# Side-chain swaps in a nanobody against a Selenomonas methyltransferase domain-containing protein

Target, a methyltransferase domain-containing protein from Selenomonas: MFQKKWGLSLSYSFCARSDLFPMMDLSVPGIRILEVGCACGATLIEIGAQNPTAKLYGVELNEKAAAIAQTYAKVIAMDVEHVEADEIPERFDYIVMGDVIEHLLDPWKALANMRHLLAPGGCVVASIPNVAHISNLYNLLRGLWEYQDAGLLDRTHFRFFTQREIVVMFQKAGFEIEDMRPRQFEVPAPIAELRNELLSLRSITVRREDLDTLQWLVRAGRK

Starting nanobody (numbered sequentially, not by an antibody scheme): EVQLVESGGGVVQPGGSLRLSCAASGSTGRPINQAWYRQAPGKQRELVALILTYDFIDSADSVKGRFTISRVNAKDTVYLQMNSLRPEDTALYYCYMLFSGRGRAYRYWGQGTLVTVSS

Co-folded model of the target and the binder:
């Protein structure tokens, strides 16, 4: 009922990004948090439950999702790539970009803009898919690049990243990496076997973290 | 509380080598970002090389192939191996470490160690 009435998928509407919470100090009174791509506001709702004094903001392109999130937070129904820093008077302690950056045409410019929205000592907290994950390499070596509605090869992804390119992107946008953690999941036995073979290569050095990491979780502060 | 102690600076001839070392005292956990910066007379401090958790390494174009950053994983010690030194590498070299805790970054600088490359 809820999903059909509002034209929203259930997973999109209710998936709080609590995996990013260890990157933030959510106990600070009056903390200002902007979520880019906030959807229906599930992450913002969970933050507010943990800290009722938090000041919650969102940017969401989908107008129906933004309208729902507006019941919990100050939300702008807009494409983040078109938001200028002088259009938002607030400055944020945390800007949350969970699975957003890979959907942007120019994430380098978007991050530079986000840098200007940070309060002193503020940071961006992001999750970014790792294109080098062993499951993607396994399929690629079999000649498969199957565009999907979700996951690493979501057909709405415009940009693909490895750890190095994430670090370089943040550095070029004027950030310093303050924390970086892998999010990993078990893979089926045939994929795990390929991973072990790749780790044994003599012609190149392959890092286990590059193969095992499905997403990189990043906190980056203004330089 | 945390102090960074650099060592290994000195005077060398062009083409020579030096190894800088930096150790953290006051144990706080493992640093996320460890780096070497340098400042030549009359110039701004610049990044020389960094190493992040999970062994991501990068260095300035001016030192690539000549300088190597490394660390001892069991200790908060970072090294800079400097080979094929040039007069333009003359500078005060600073150790930098960033520690992460409870959603905050804690940044520490060493006092600096002087490297002089004289012809």
């Amino acid at each position: 009922m809820f999903q059909k009435k509002w034209g929203l998928s259930l997973s999109y509407s209710f998936c709080a990004r609590s995996d990013l919470f260890p990157m933030m100090d959510l106990s600070v009174p009056g903390i200002r948090i902007l979520e880019v791509g906030c959807a229906c506001g599930a992450t913002l709702i969970e933050i507010g439950a943990q800290n009722p004094t938090a000041k919650l903001y969102g940017v969401e392109l989908n107008e129906k999702a933004a309208a729902i999130a507006q019941t919990y937070a100050k939300v702008i129904a807009m494409d983040v790539e078109h938001v200028e820093a002088d259009e938002i008077p607030e400055r944020f302690d945390y800007i949350v970009m969970g699975d957003v950056i890979e959907h942007l045409l120019d994430p380098w410019k978007a991050l530079a803009n986000m840098r200007h929205l940070l309060a002193p000592g503020g940071c961006v907290v992001a999750s970014i898919p790792n294109v080098a994950h062993i499951s993607n390499l396994y399929n690629l070596l079999r000649g498969l690049w199957e565009y999907q509605d979700a996951g690493l090869l979501d057909r709405t992804h415009f940009r693909f990243f490895t750890q190095r390119e994430i670090v370089v992107m943040f550095q070029k946008a004027g950030f310093e990496i303050e924390d970086m953690r892998p999010r990993q999941f078990e893979v089926p036995a045939p994929i795990a076997e390929l991973r072990n073979e790749l780790l044994s290569l003599r012609s190149i050095t392959v890092r286990r973290e590059d193969l095992d990491t499905l997403q990189w979780l990043v906190r980056a502060g203004r330089k | 509380e945390v102090q960074l102690v650099e060592s290994g600076g000195g005077v060398v001839q062009p083409g020579g080598s030096l190894r800088l070392s930096c150790a953290a005292s006051g144990s706080t956990g493992r640093p996320i970002n460890q780096a070497w910066y340098r400042q030549a007379p009359g110039k701004q401090r610049e990044l020389v090389a960094l190493i992040l958790t999970y062994d991501f390494i990068d260095s300035a174009d001016s030192v690539k192939g000549r300088f190597t950053i490394s660390r001892v994983n069991a200790k908060d010690t970072v090294y800079l191996q400097m080979n094929s030194l040039r007069p333009e590498d003359t500078a005060l070299y600073y150790c930098y470490m960033l520690f992460s805790g409870r959603g905050r970054a804690y940044r520490y600088w060493g006092q600096g160690t002087l490297v002089t490359v004289s012809s």

All structures and binding effects described here were predicted by computation, and none was measured.

Candidate 1. Gly103Lys changed a glycine in the binder's CDR3 whose backbone hydrogen-bonded to target Tyr94. With this swap, recognition of the target was predicted to deteriorate sharply. No reliable bound arrangement emerged, and the starting design was kept. The loop may need glycine's small size or backbone freedom here.

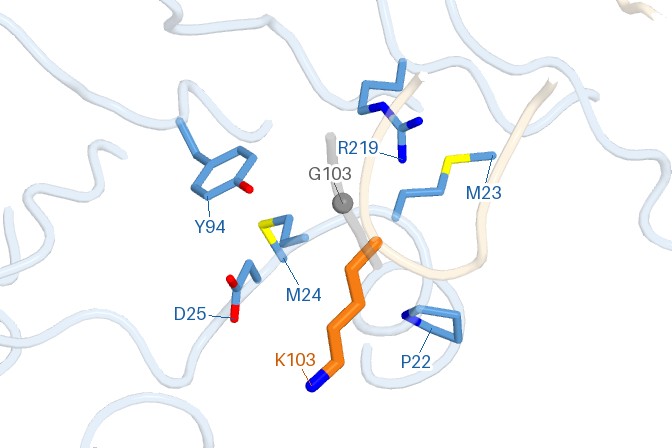
Gly103Lys near target Asp25, Tyr94 and Arg219, with the old residue gray, the new one orange and the target's residues blue. These views use one predicted model apiece and draw its polar contacts as dashes; the discussion ignores those that don't recur across predictions.

Candidate 2. Ala105His replaced a CDR3 alanine resting against target Glu178. This was likely a much poorer binder than the best design so far. The histidine's contacts could not be established, but its ring was plausibly too large for the space a methyl group had filled.

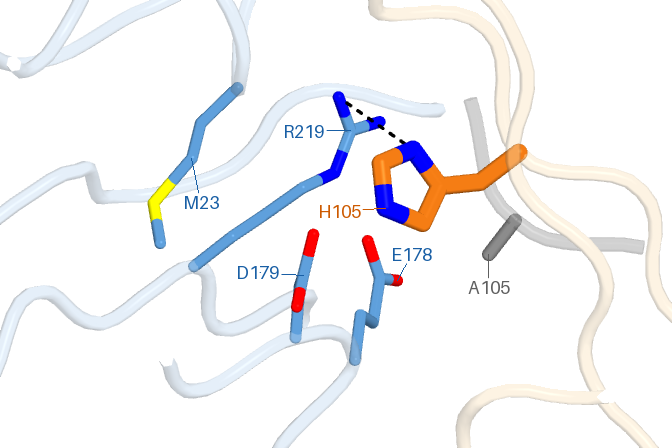
Ala105His beside target Glu178, Asp179 and Arg219.

Candidate 3. Leu52Glu in CDR2 came with Arg104Asn in CDR3. The leucine had lain against target Val167 and Ile177, and the arginine's backbone had hydrogen-bonded to target Arg219. The pair likely disfavored complex formation strongly, and the binding geometry became uncertain. A charge on a hydrophobic patch is a reasonable suspect, although neither swap was tried alone.

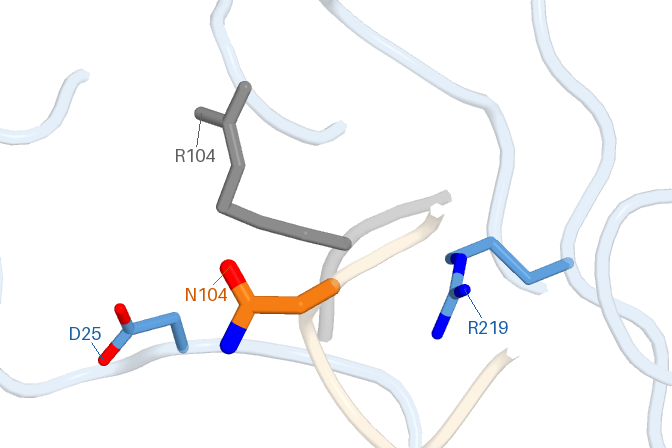
Arg104Asn, overlaid on the earlier design's pose, near target Asp25 and Arg219.

Candidate 4. Phe56Ile removed a CDR2 ring that contacted target Arg164 and Val167, while Gly103Glu replaced the glycine bonded to target Tyr94. The variant was predicted to associate far less readily than the best design so far, and it could not be placed with confidence. This fitted a need for glycine at binder position 103, but losing the ring may also have mattered.

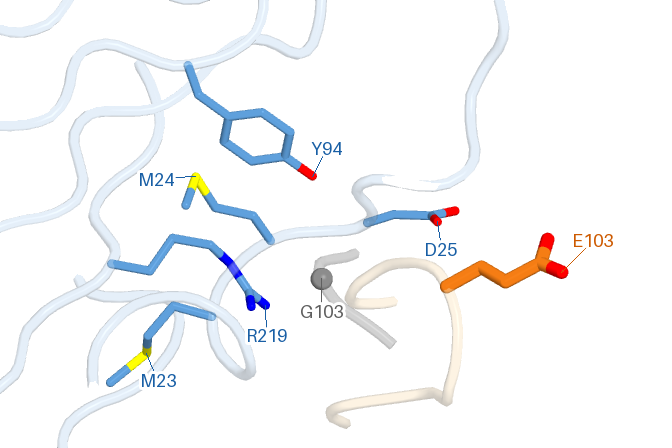
Gly103Glu, superimposed on the earlier pose, near target Asp25, Tyr94 and Arg219.

Candidate 5. Phe56Glu changed only the ring lying against target Arg164 and Val167. Recognition was expected to fall steeply, and the model offered no dependable contacts. Although glutamate could in principle pair with that arginine, the site appeared to prefer a broad nonpolar face.

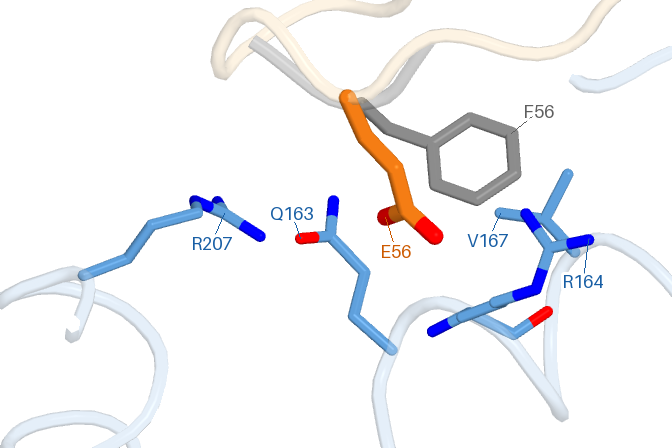
Phe56Glu, overlaid on the earlier pose, beside target Arg164 and Val167.

Candidate 6. Ile32Tyr enlarged a CDR1 residue that grazed target Glu178 and Asp179, and Arg104Trp replaced the arginine whose backbone bonded to target Arg219. The result was likely a far weaker binder than the best design so far. Its placement was unresolved, and either bulky ring might have crowded the interface.

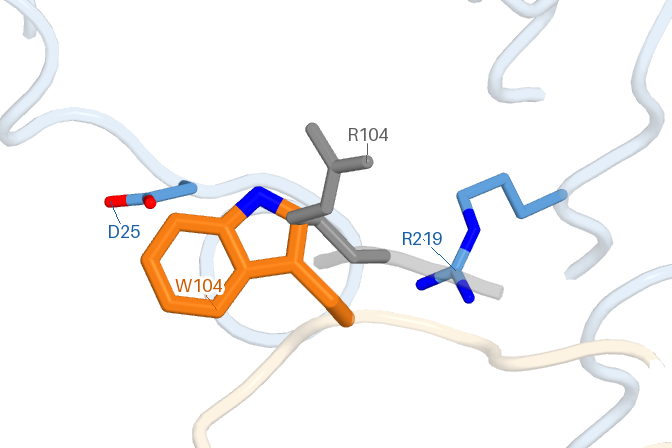
Arg104Trp, laid onto the earlier pose, near target Asp25 and Arg219.

Candidate 7. Arg104Lys was a single swap at that same CDR3 position, with its backbone hydrogen bond to target Arg219. It likely left complex formation about unchanged. Lysine kept the bond, probably because a similarly long, positive side chain preserved the loop's shape. The starting design remained the best so far.

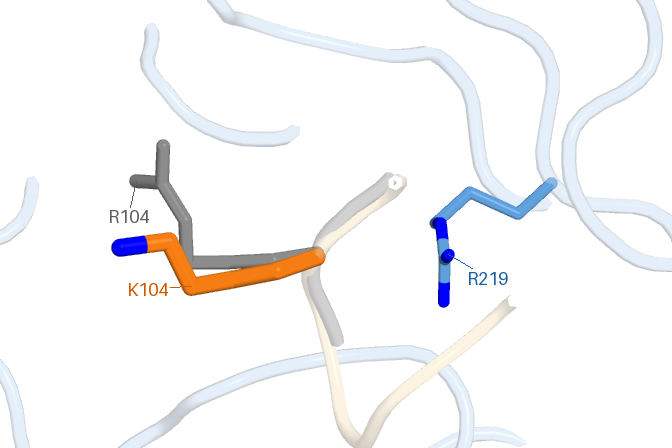
Arg104Lys beside target Arg219.

Candidate 8. Tyr54Leu was combined with Ser100Leu. The CDR2 tyrosine had nestled against target Pro182, Glu209 and Trp216, with a backbone hydrogen bond to Arg207, and the CDR3 serine had hydrogen-bonded to target Asp179 and Arg219. The variant was predicted to associate much less readily, and no trustworthy complex was obtained. Lost aromatic packing, lost polar bonds or both could have been responsible.

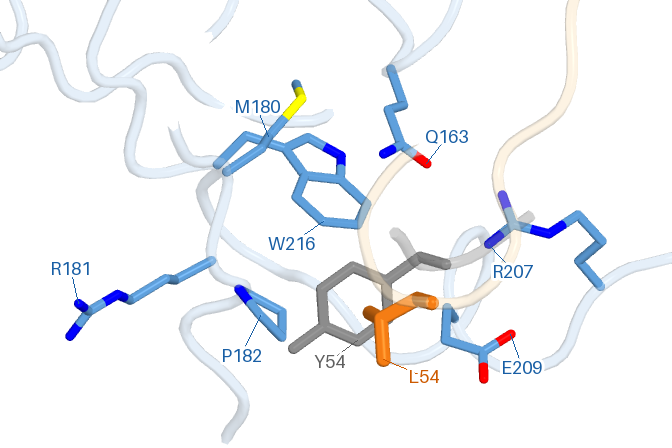
Tyr54Leu among target Pro182, Arg207, Glu209 and Trp216.

Candidate 9. Ser100Glu lengthened and charged the residue linking target Asp179 and Arg219. Modelled recognition deteriorated greatly, with no clear binding position. Glutamate may have been repelled by the aspartate, or been too long to fit where serine had.

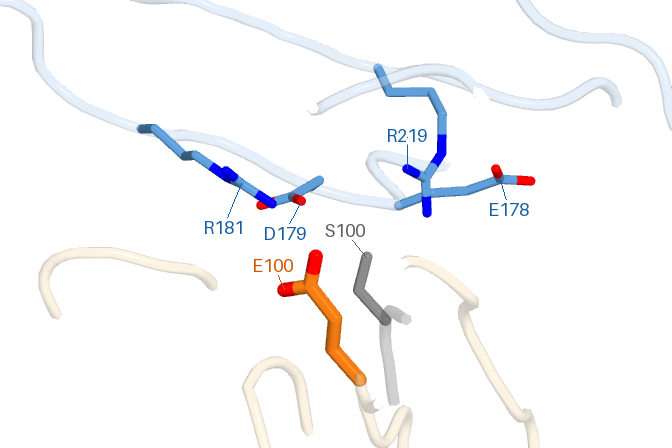
Ser100Glu, superimposed on the earlier pose, near target Asp179, Arg181 and Arg219.

Candidate 10. Arg102Thr and Arg107Tyr both altered CDR3. Binder Arg102 had only brushed target Asp25, whereas binder Arg107 had formed salt bridges with target Glu176 and Glu178. This was likely a much poorer binder than the best design so far, and its contacts were uncertain. Removing the positive partner of those glutamates seemed the likelier cause, though the swaps were not separated.

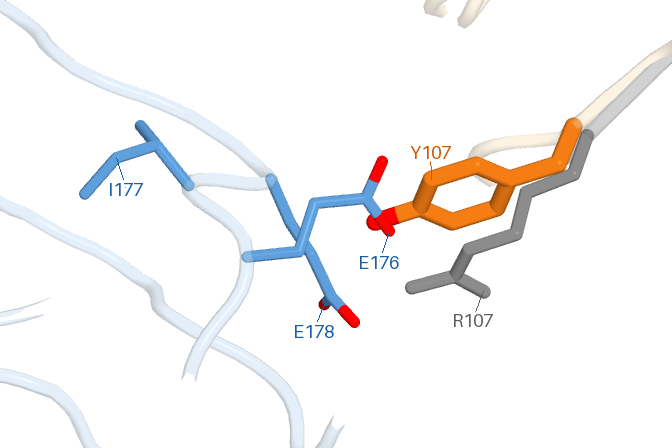
Arg107Tyr, overlaid on the earlier pose, beside target Glu176, Ile177 and Glu178.

Candidate 11. Pro31Val changed a CDR1 residue with no lasting target contact. The swap likely favored complex formation and was carried forward. Valine made no steady contact either, but its neighbors gained some. Binder Ile32 settled against target Glu178, and binder Arg30 formed a salt bridge with target Asp179, although it also approached the like-charged target Arg181. Proline restricts the backbone, so replacing it may have let the loop adjust to the target.

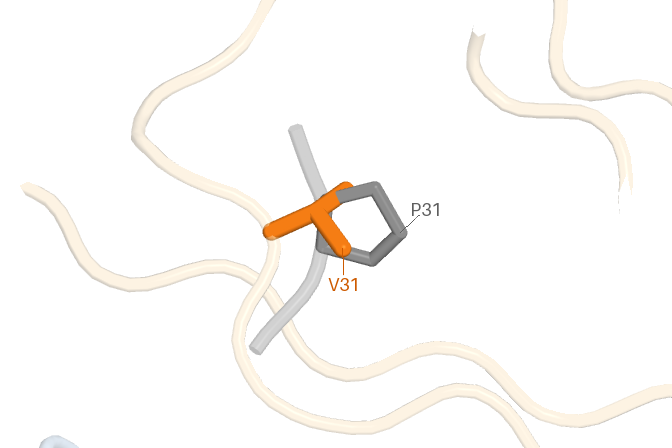
Pro31Val, with no target residue close enough to be drawn.

Candidate 12. Thr53Ile changed a CDR2 residue that skimmed target Gln163 and Met180, and Gly101His changed a CDR3 residue without steady contacts. The variant was predicted to associate more readily than the best design so far, and both swaps were kept. Their own contacts were unchanged, but binder Arg30 gained a hydrogen bond to the backbone of target Met180, and the backbone of binder Gly103 gained one to target Arg219. Target Arg164 lost both its salt bridge with binder Asp58 and its closeness to the like-charged binder Lys64, while binder Tyr96 stopped packing against target Glu176. The benefit was probably indirect and could not be assigned to either swap.

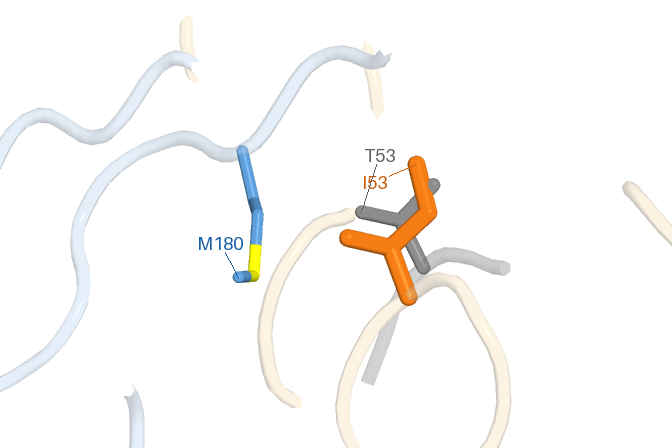
Thr53Ile beside target Met180.

Candidate 13. Tyr54Phe removed the hydroxyl from the ring against target Pro182, Glu209 and Trp216, and Tyr96Leu replaced a CDR3 residue hydrogen-bonded to target Glu176. With both made, recognition was predicted to worsen severely, and no convincing bound structure was found. Leucine's side chain cannot supply that hydrogen bond, which offered one explanation, but the hydroxyl at binder position 54 may have mattered too.

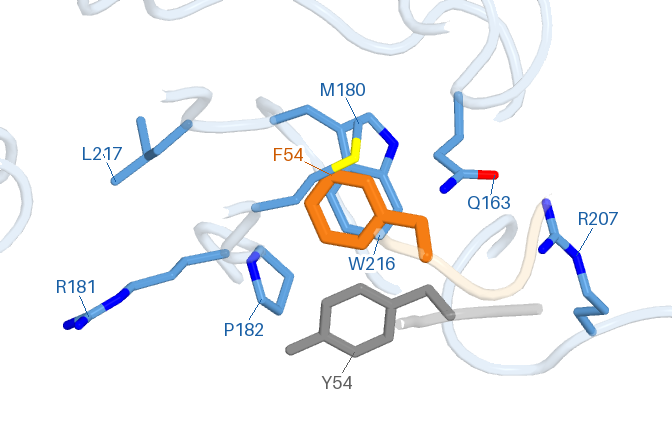
Tyr54Phe, laid onto the earlier pose, near target Pro182, Arg207 and Trp216.

Candidate 14. Ala105Ser added a hydroxyl to the small CDR3 residue touching target Glu178. This was likely a better binder than the best design so far, and it was adopted. Serine retained the packing and added hydrogen bonds to target Glu178 and Arg219. Taken with the earlier histidine, this suggested a tight polar site with room for a hydroxyl but not a ring.

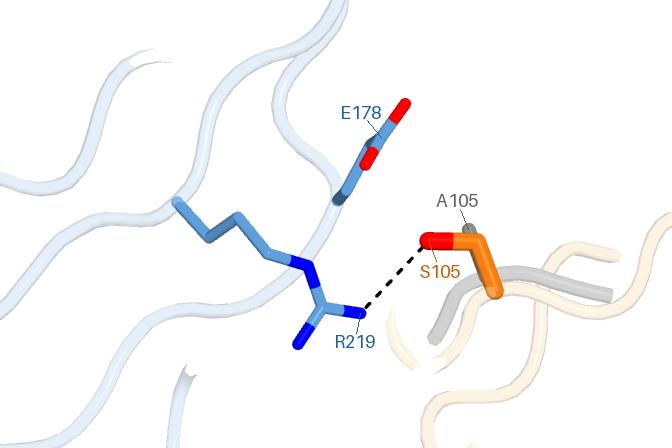
Ala105Ser with target Glu178 and Arg219.

Candidate 15. Leu50Phe enlarged a CDR2 residue in marginal contact with target Gln171. It likely disfavored complex formation strongly and was not kept. Phenylalanine still only grazed that glutamine, while binder Phe56 lost its contact with target Val168. The added bulk may have disturbed nearby packing, though this small change hardly explained so large a drop.

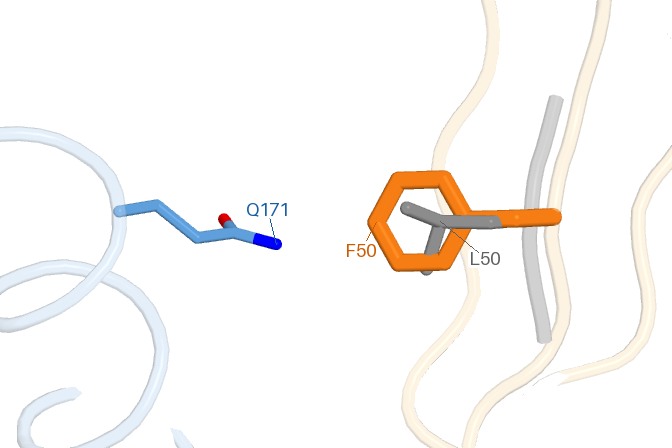
Leu50Phe near target Gln171.

Candidate 16. Asn33His replaced a CDR1 residue hydrogen-bonded to target Glu176, and Tyr54Trp enlarged the ring against target Pro182, Glu209 and Trp216. The variant was expected to associate far less readily than the best design so far. Tryptophan kept the old contacts and added packing against target Met180 and a hydrogen bond to its backbone. Histidine, however, touched target Glu176 without bonding to it, and binder Ile32 lost contact with target Ile177. The CDR1 losses may have outweighed the new contacts, but neither swap was isolated.

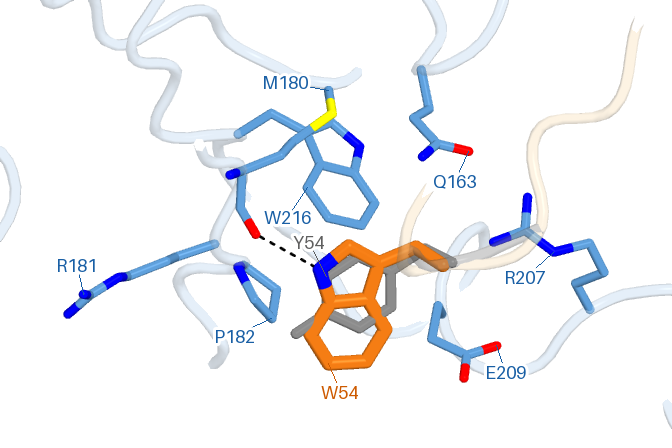
Tyr54Trp among target Met180, Pro182, Glu209 and Trp216.

Candidate 17. Ser100His replaced the serine that lay against target Asp179 and hydrogen-bonded to it and to target Arg219. Recognition was predicted to deteriorate, so serine stayed. Histidine bonded to target Asp179 and Arg181 but merely rested against Arg219, which also lost its hydrogen bonds to binder Ser105 and the backbone of binder Arg104. The larger side chain probably unsettled this shared network.

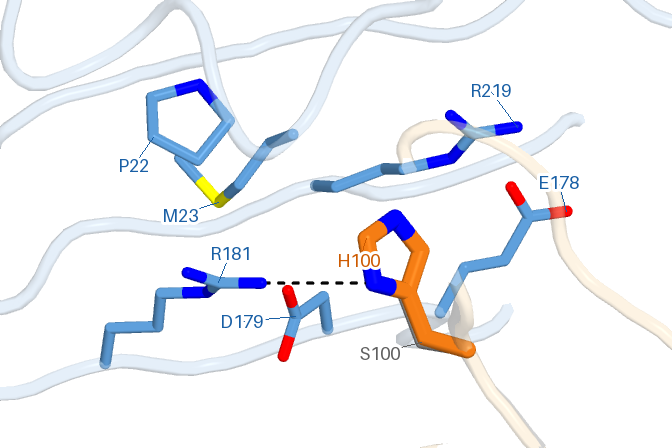
Ser100His near target Asp179, Arg181 and Arg219.

The best design overall was candidate 14, carrying Pro31Val, Thr53Ile, Gly101His and Ala105Ser. It was predicted to bind far better than the starting nanobody, with a confidently modelled interface.

Final sequence: EVQLVESGGGVVQPGGSLRLSCAASGSTGRVINQAWYRQAPGKQRELVALILIYDFIDSADSVKGRFTISRVNAKDTVYLQMNSLRPEDTALYYCYMLFSHRGRSYRYWGQGTLVTVSS

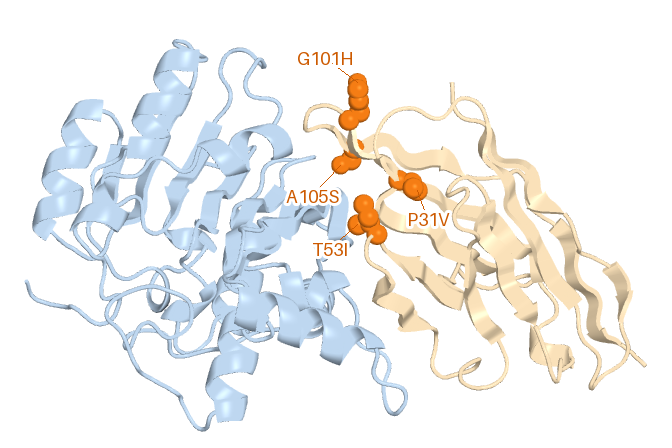
The whole final complex, with the target pale blue, the binder pale orange and the side chains that differ from the start shown as orange spheres.

The predictions favored a binder that met the target's acidic strand with positive charges and hydrogen-bond donors. Binder Arg107 paired with target Glu176 and Glu178, binder Arg30 with target Asp179, and binder Asn33 and Tyr96 with target Glu176. Small serines at binder positions 100 and 105 linked that strand to target Arg219, which also held the backbones of binder Gly103 and Arg104. The latter finally formed a salt bridge with target Asp25, although lysine had served about equally well in the starting design.

Around this polar center, the predictions favored hydrophobic and aromatic packing: binder Ile32 and Leu98 along the strand, Leu52 and Phe56 against the target helix bearing Val167, and binder Tyr54 against target Pro182 and Trp216. They disfavored larger residues at binder positions 50, 100, 103 and 105, glutamate at 56, and combinations that removed a polar partner of target Glu176. The predicted gains came from keeping these contacts, adding a small hydroxyl at binder position 105, and changing loop residues that themselves made little or no contact with the target.